Student: The target is a PQQ-binding-like beta-propeller repeat protein from Streptomyces, possibly just one domain of it: MPAVHGERPAAAGAWTSRARGAEVVAYDTRSGAPRWRYARVGRRPVAVLTTGGQAVALWDDGLLTGTDGRSVRWHRALPDAAEWLPGQGGTGVLRPLGRGILAVVTPHRVSAYRLADGDLRWLLPARTSCAFRPEGAVRRGTALLIAQPCARGAWTGQLVALDDLGRITPDRTPLGNGPRRRGPNART

The starting minibinder is: GSDDIEVTMRITPLSETSARIELTETNLDTGKKKTYRFLATLPTPDELILTDEDGEVTTIPFSPR

Modelled complex:
């Protein structure tokens, strides 16, 4: 029987992060004690996800930040956040996908970012007269099933499934890097 | 190589307010498939309910107007 090291290496999963008031707080997974904090003056985090060795936070002004406790690795401003975020509240917006991709689901679009550096990989706008419901997403395997209610049409046509490469069912072509290949980056 | 998984979705209407949803993963290297199935129901126009094969229920606010 192969020997499994009884102890975990200290690196992986060393902390997990949460929103606490106006801060992102990382807690040591073994002790539960705070390990580091990150705050933006005058702003509050509304959603926090621990993934890819970092805390990804959505702030109340629509900024996304990725931080590892030593630096802010990257940040991205979500478009039109003042329009939708106060009412929506951040629930279900941050959706990890496979292969180091984060889906950011808003009423207006799904945007996929590479967690390592925040690079935008692809973007799926909501169809005209439709809006995604971020809180209504379900993940199974590598697929994310998202409701996109529309003013018209059969309700069965108002569901979208997608994966980490931006392959969309029913067929739609996302904007940005191509969904099929990932070579030196098919960025737009 | 990439271990690409292709995802497809098939929706089979059962009534005006219900459908079967199938999400199928195909491993493009091996051809193996895995399918996740839901019964979708729309008990009111504002609420979509997904029930998977294990009986897990997800309720989705759904306002098609």
């Amino acid at each position: 029987m192969p020997a499994v090291h009884g102890e975990r290496p200290a690196a992986a999963g060393a902390w997990t992060s949460r929103a606490r008031g106006a801060e992102v707080v990382a807690y040591d997974t073994r002790s539960g004690a705070p390990r580091w904090r990150y705050a933006r003056v005058g702003r509050r985090p509304v959603a926090v996800l621990t993934t890819g060795g970092q805390a990804v936070a959505l702030w109340d002004d629509g900024l996304l930040t990725g931080t590892d406790g030593r630096s802010v690795r990257w940040h991205r401003a979500l478009p039109d956040a003042a329009e939708w975020l106060p009412g929506q509240g951040g629930t279900g917006v941050l959706r990890p996908l496979g292969r180091g991709i984060l889906a950011v689901v808003t009423p207006h679009r799904v945007s996929a970012y590479r967690l390592a550096d925040g690079d935008l990989r692809w973007l799926l706008p909501a169809r005209t007269s439709c809006a995604f419901r971020p809180e209504g997403a379900v993940r199974r395997g590598t697929a994310l099933l998202i409701a996109q209610p529309c003013a018209r049409g059969a309700w069965t046509g108002q569901l979208v499934a997608l994966d980490d490469l931006g392959r969309i069912t029913p067929d739609r072509t996302p904007l940005g890097n191509g969904p099929r290949r990932r070579g030196p980056n098919a960025r737009t | 190589g990439s271990d690409d998984i292709e995802v497809t979705m098939r929706i089979t209407p059962l009534s005006e307010t219900s459908a079967r949803i199938e999400l199928t993963e195909t491993n493009l290297d091996t051809g193996k498939k895995k399918t996740y199935r839901f019964l979708a129901t729309l008990p009111t126009p504002d609420e979509l309910i997904l029930t998977d094969e294990d009986g897990e229920v997800t309720t989705i606010p759904f306002s098609p107007r």

All structures and binding effects here are computed rather than measured.

How do Glu25Phe and Pro64Leu affect recognition? The binder's Glu25 touches the target's Gly141 and hydrogen-bonds to Thr142, while its Pro64 grazes the target's Pro149, Cys150 and Ala151.

Tutor: Predicted recognition improves, and this mutant becomes the template. Phe25 trades the hydrogen bonds for contact with the target's Ala143. Leu64 settles against the three residues proline grazed, plus Cys130 and Ala131. Extra nonpolar contact may help, though neither edit can be credited alone.

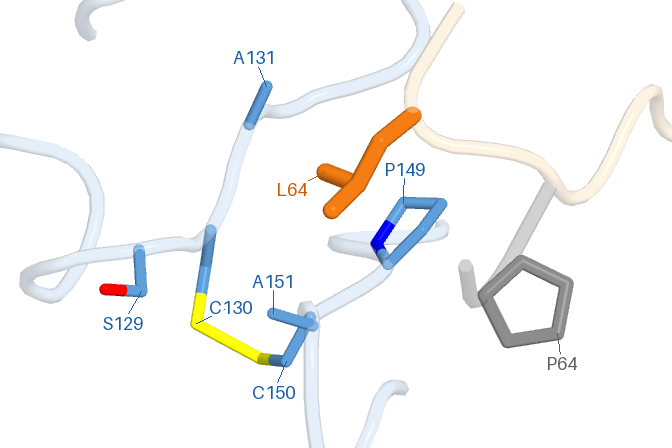
Pro64Leu near the target's Cys130, Ala131 and Pro149 to Ala151, with the old binder laid onto the new pose (old side chain gray, new orange, target blue). The close-ups each come from a single predicted structure, whose polar contacts are dashed; the text goes by what most predictions agree on, which may be fewer bonds.

Student: The binder's Phe62 rests against the target's Ala147, Trp155 and Gln158. Is binding lower or higher after Phe62Tyr?

Tutor: Lower, by prediction. Tyrosine hydrogen-bonds to the target's Gln158, but the binder's Ser63 and Leu64 lose contacts. Accommodating the hydroxyl may shift that loop.

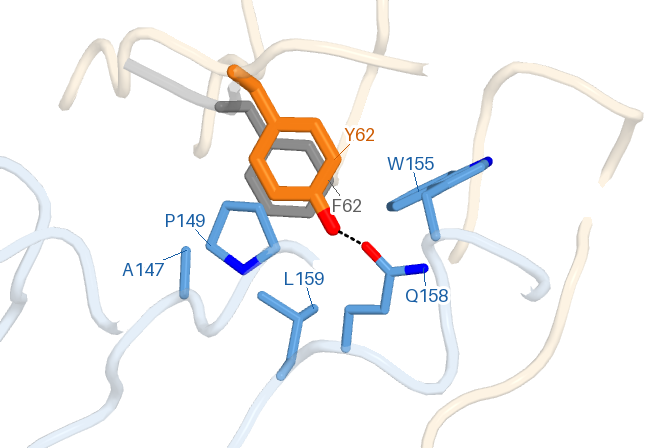
Phe62Tyr among the target's Ala147, Pro149, Trp155 and Gln158.

Student: Is the Thr58Ser mutant stronger or weaker than the template? That threonine leans on the target's Val138.

Tutor: Neither; it is computed to be about on par. Serine only brushes the valine, so threonine's methyl seems to contribute little.

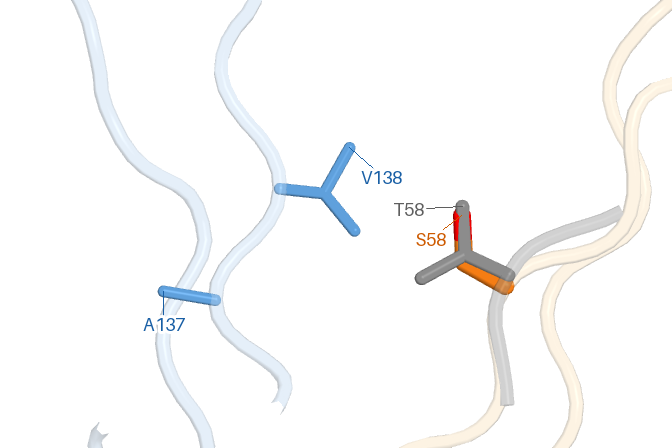
Thr58Ser beside the target's Ala137 and Val138.

Student: What do Met9Ser and Leu23Phe do to recognition? Met9 contacts the target's Leu159, Val160, Ala161 and Thr169, while Leu23 skims its Leu145 and Ala161.

Tutor: Predicted recognition suffers badly. Ser9 makes no lasting contact, although Phe23 reaches the target's Leu145, Leu159 and Leu175. Losing methionine probably uncovers a hydrophobic patch, but the added ring could also crowd it.

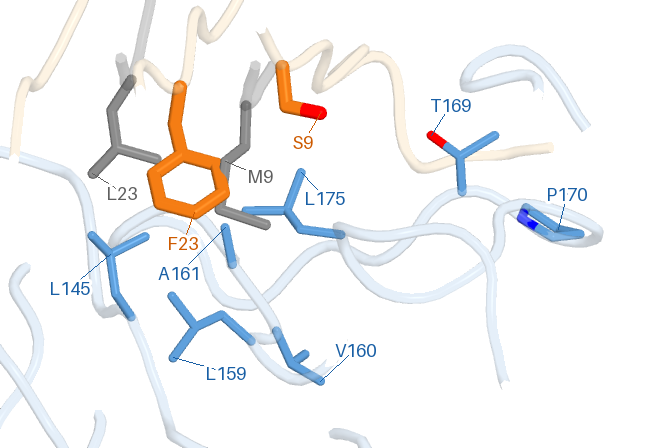
Met9Ser and Leu23Phe near the target's Leu145, Leu159, Ala161 and Thr169.

Student: Is binding lower or higher with Met9Gln and Glu56Arg? Met9 covers that same patch, and Glu56 lightly touches the target's Arg140.

Tutor: Much lower, the predictions say. Of methionine's partners, Gln9 keeps only Ala161, and Arg56 puts a positive charge near the target's Arg140. Both poorer packing and repulsion are plausible causes.

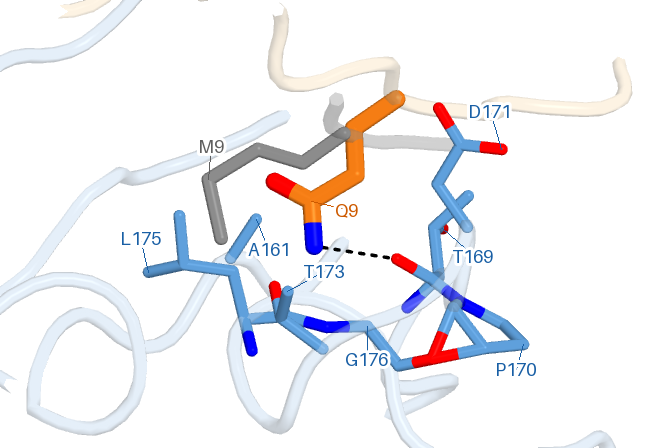
Met9Gln near the target's Ala161, Thr169 and Pro170.

Student: Does Thr17Asn make a stronger or weaker binder? Thr17 just grazes the target's Trp155.

Tutor: Predicted strength is about level. Asparagine is equally peripheral, which probably explains the tolerance.

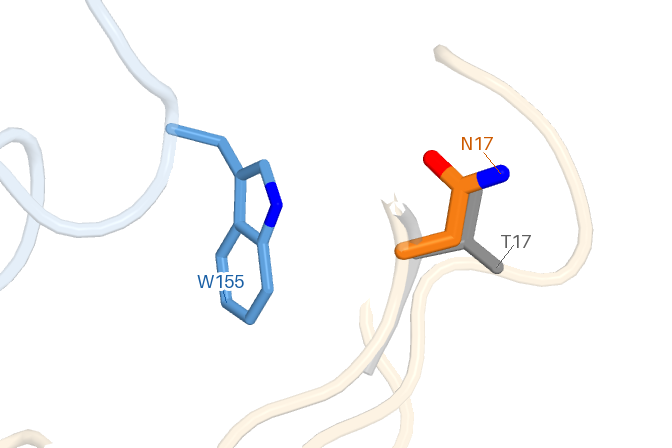
Thr17Asn near the target's Trp155.

Student: The binder's Leu42 lies against the target's Trp155. How does Leu42Lys affect recognition?

Tutor: Modelled recognition improves, so Lys42 joins the template. It contacts the same tryptophan, and the contacts alone don't explain the gain. Lysine may lay its carbon chain on the ring while its charged tip stays in water.

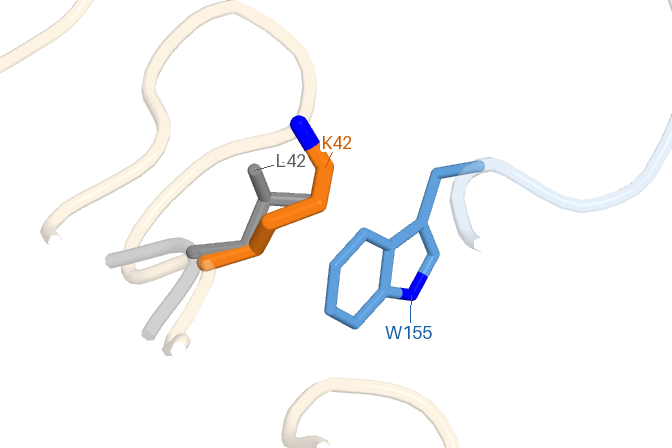
Leu42Lys against the target's Trp155.

Student: Is binding lower or higher after Ala40Phe and Ile60Val? Ala40 touches the target's Trp155, and Ile60 its Gly136.

Tutor: Far lower, as computed. Val60 keeps its contact and Phe40 adds the target's Leu145 and Leu159, but the binder's Met9, Ile11 and Thr58 each lose a partner. The large ring may wedge the surfaces apart, though its effect isn't isolated.

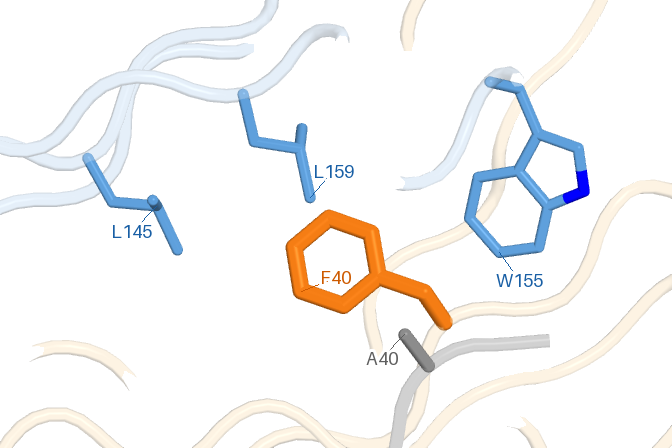
Ala40Phe among the target's Leu145, Trp155 and Leu159.

Student: Glu6 hardly meets the target's Arg167. Is the Glu6Arg mutant stronger or weaker?

Tutor: About on par in the predictions. Arg6 stays just as marginal, so its charge probably matters little.

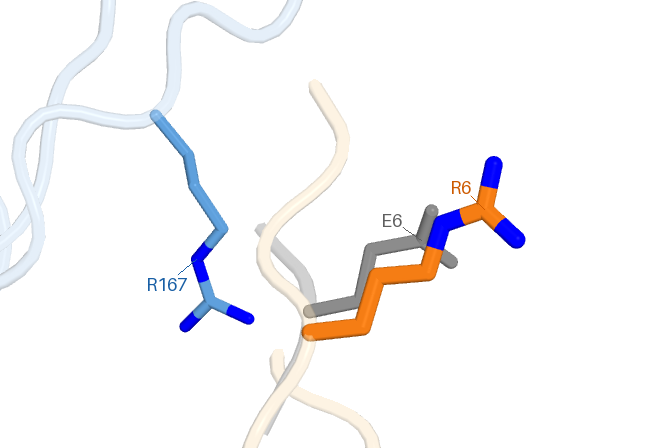
Glu6Arg near the target's Arg167.

Student: What happens to recognition with Phe25Glu and Leu64Ala? Phe25 touches the target's Ala143, and Leu64 its loops around Cys130 and Cys150.

Tutor: Predicted recognition looks essentially the same. Glu25 regains its hydrogen bonds to the target's Thr142, while Ala64 keeps only Cys150. The template retains Phe25 and Leu64, but neither seems indispensable, which weakens the packing explanation for their earlier gain.

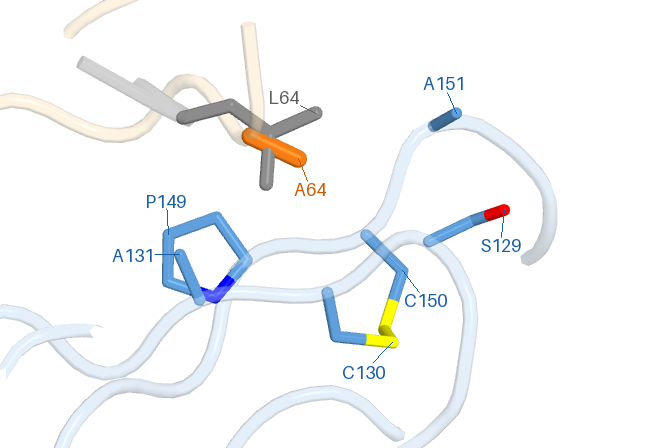
Leu64Ala near the target's Cys130, Ala131 and Cys150.

Student: Ser18 skims the target's Trp155. Is binding lower or higher after Ser18Thr?

Tutor: Neither, by prediction. Threonine also only skims the ring, so its methyl apparently finds little to cover.

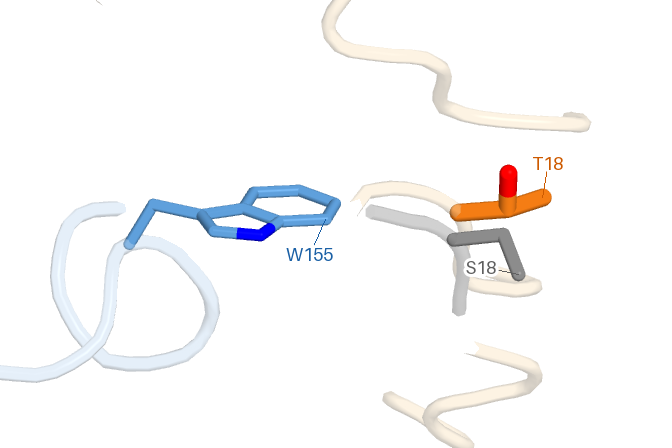
Ser18Thr near the target's Trp155.

Student: Leu28 has no lasting contact with the target. Is the Leu28Phe mutant stronger or weaker?

Tutor: It is expected to bind about as well. Phe28 meets the target's Arg182, near the end of that chain, where flexibility may limit a contact's value.

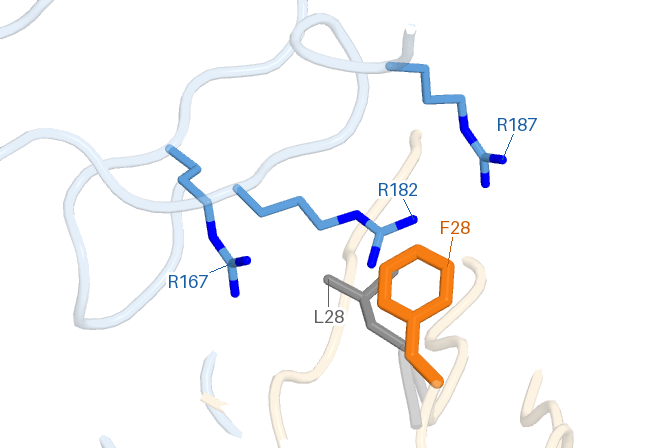
Leu28Phe near the target's Arg167, Arg182 and Arg187.

Student: How do Ala40Asp and Leu64Tyr affect recognition? Ala40 sits against the target's Trp155, and Leu64 against its Cys130 and Cys150 loops.

Tutor: Predicted recognition suffers severely. No reliable binding arrangement emerges, so contacts can't explain it. Burying aspartate beside tryptophan could be costly, or tyrosine could be too bulky.

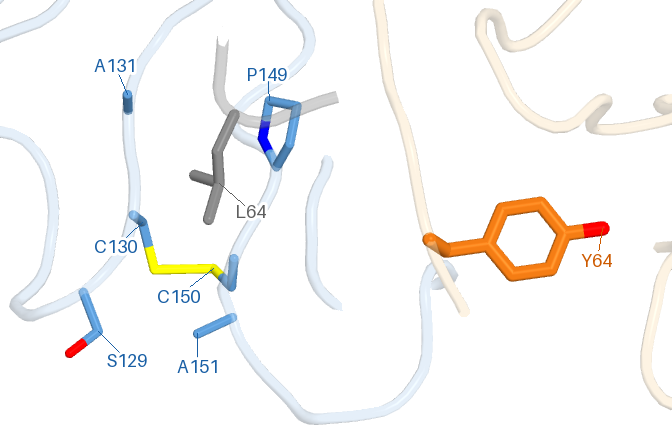
Leu64Tyr near the target's Cys130 and Cys150, with the mutant laid onto the earlier design's pose.

Student: Is binding lower or higher with Thr58Ser, Phe62Tyr and Ser63Gly? Thr58 touches the target's Val138, Phe62 its Ala147, Pro149, Trp155 and Gln158, and Ser63 hydrogen-bonds to its Arg133.

Tutor: Computed binding is lower. Ser58 loosens its contact, Gly63 keeps only the backbone hydrogen bond, and Tyr62 adds hydrogen bonds to the target's Gln158 and Trp155 backbone. Tyrosine is the likeliest cause, since it was unfavorable alone and Ser58 was neutral.

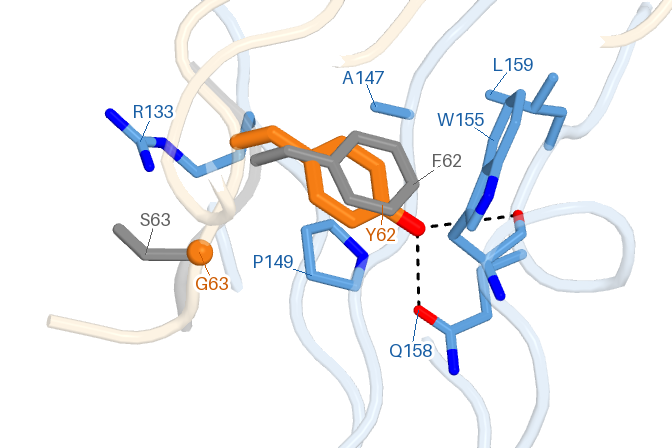
Phe62Tyr and Ser63Gly near the target's Arg133, Trp155 and Gln158.

Student: Do Met9Leu, Leu48Val and Leu50Glu make a stronger or weaker binder? Met9 contacts the target's Val160, Ala161 and Thr169, Leu48 its Trp155 and Leu159, and Leu50 grazes its Val138 and Leu145.

Tutor: Much weaker, by prediction. Leu9 still makes hydrophobic contacts, but Val48 loses the target's Leu159. Glu50 forms a salt bridge with the target's Arg140 while the binder's Asp52 loses its own, and Phe38 and Thr58 leave the target's Val138. A charge beside this nonpolar surface may be disruptive, though any of the edits could contribute.

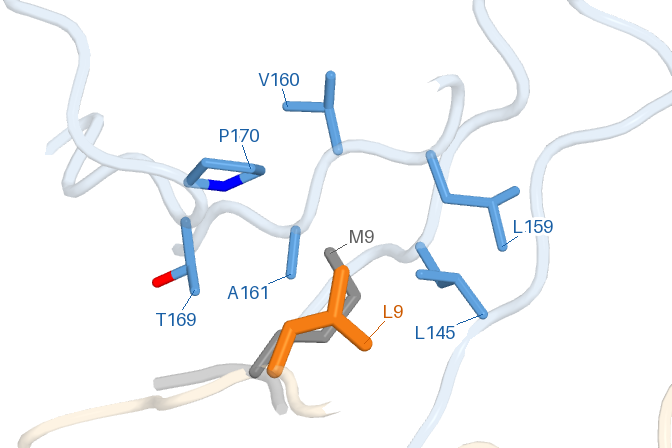
Met9Leu among the target's Leu145, Leu159, Ala161 and Thr169.

Student: What do Ile11Phe and Glu16Asp do to recognition? Ile11 touches the target's Thr156 and Leu159, and Glu16 makes a backbone hydrogen bond to its Trp155.

Tutor: Modelled recognition suffers. Both replacements keep those contacts, so the cause is unclear. Phenylalanine may be too large here.

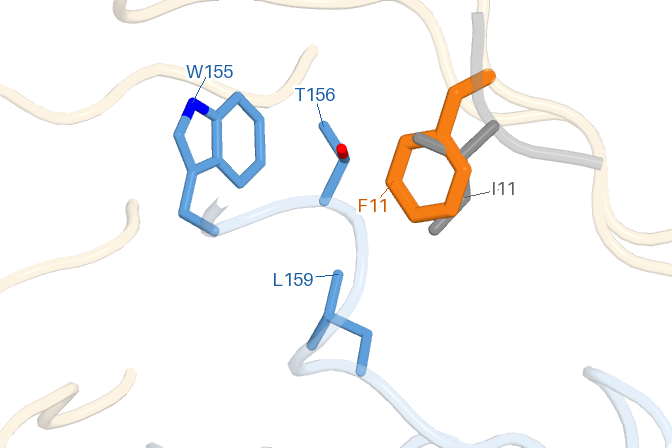
Ile11Phe beside the target's Trp155, Thr156 and Leu159.

Student: Is binding lower or higher after Asp4Gln, Ile11Thr and Ile60Ser? Asp4 brushes the target's Arg99, Ile11 meets its Thr156 and Leu159, and Ile60 its Gly136.

Tutor: Predicted binding is higher, and all three edits are kept. Gln4 grazes the target's Arg181, Thr11 keeps only Thr156, and Ser60 stays on Gly136. The binder's Asp3 gains a salt bridge to the target's Arg99, and its Leu50 settles onto the target's Leu145. Smaller side chains may let the sheet seat better, but no edit is isolated.

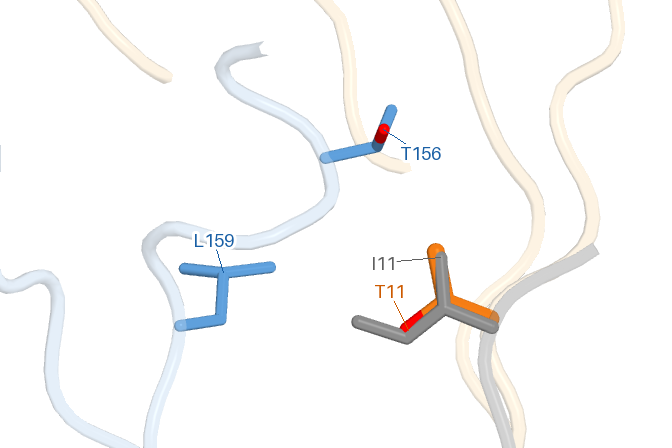
Ile11Thr beside the target's Thr156 and Leu159.

Student: Which design is best overall?

Tutor: That mutant, predicted to bind far better than the start. It carries Asp4Gln, Ile11Thr, Glu25Phe, Leu42Lys, Ile60Ser and Pro64Leu: GSDQIEVTMRTTPLSETSARIELTFTNLDTGKKKTYRFLATKPTPDELILTDEDGEVTTSPFSLR

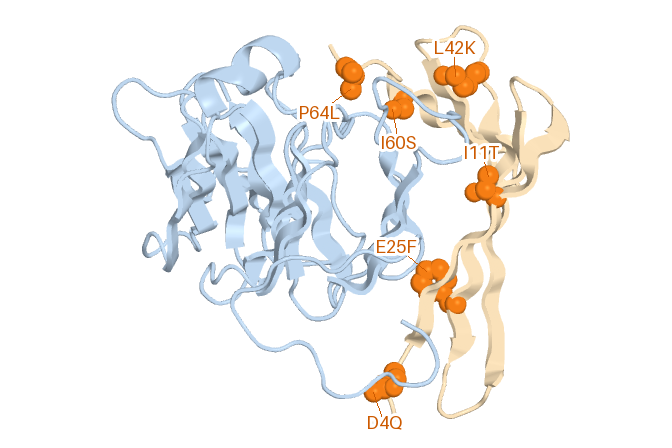
The final complex, with the target pale blue, the binder pale orange and side chains changed from the start as orange spheres.

Student: What does this target want from a binder?

Tutor: The predictions favor a sheet that closely covers the target's nonpolar surface. Around the target's Trp155, that means small Ala19 and Ala40, Leu48, Lys42 rather than leucine, and Phe62 rather than tyrosine. The binder's Met9, Ile21, Phe38 and Leu50 cover the target's Val138, Leu145, Leu159 and Ala161. Every mutant replacing Met9 fares much worse, though each has other edits too.

At the edges, the binder's acidic Asp3 and Asp52 pair with the target's Arg99 and Arg140. Small polar residues suit binder positions 11 and 60, at least together with Gln4, while 6, 17, 18, 28 and 58 tolerate the changes tried.

With less certainty, since these edits come in combinations, the predictions disfavor bulk at binder positions 11 and 40, acids at 40 and 50, and positive charge beside the target's Arg140. An added contact or hydrogen bond seems to be of little use if it displaces its neighbors.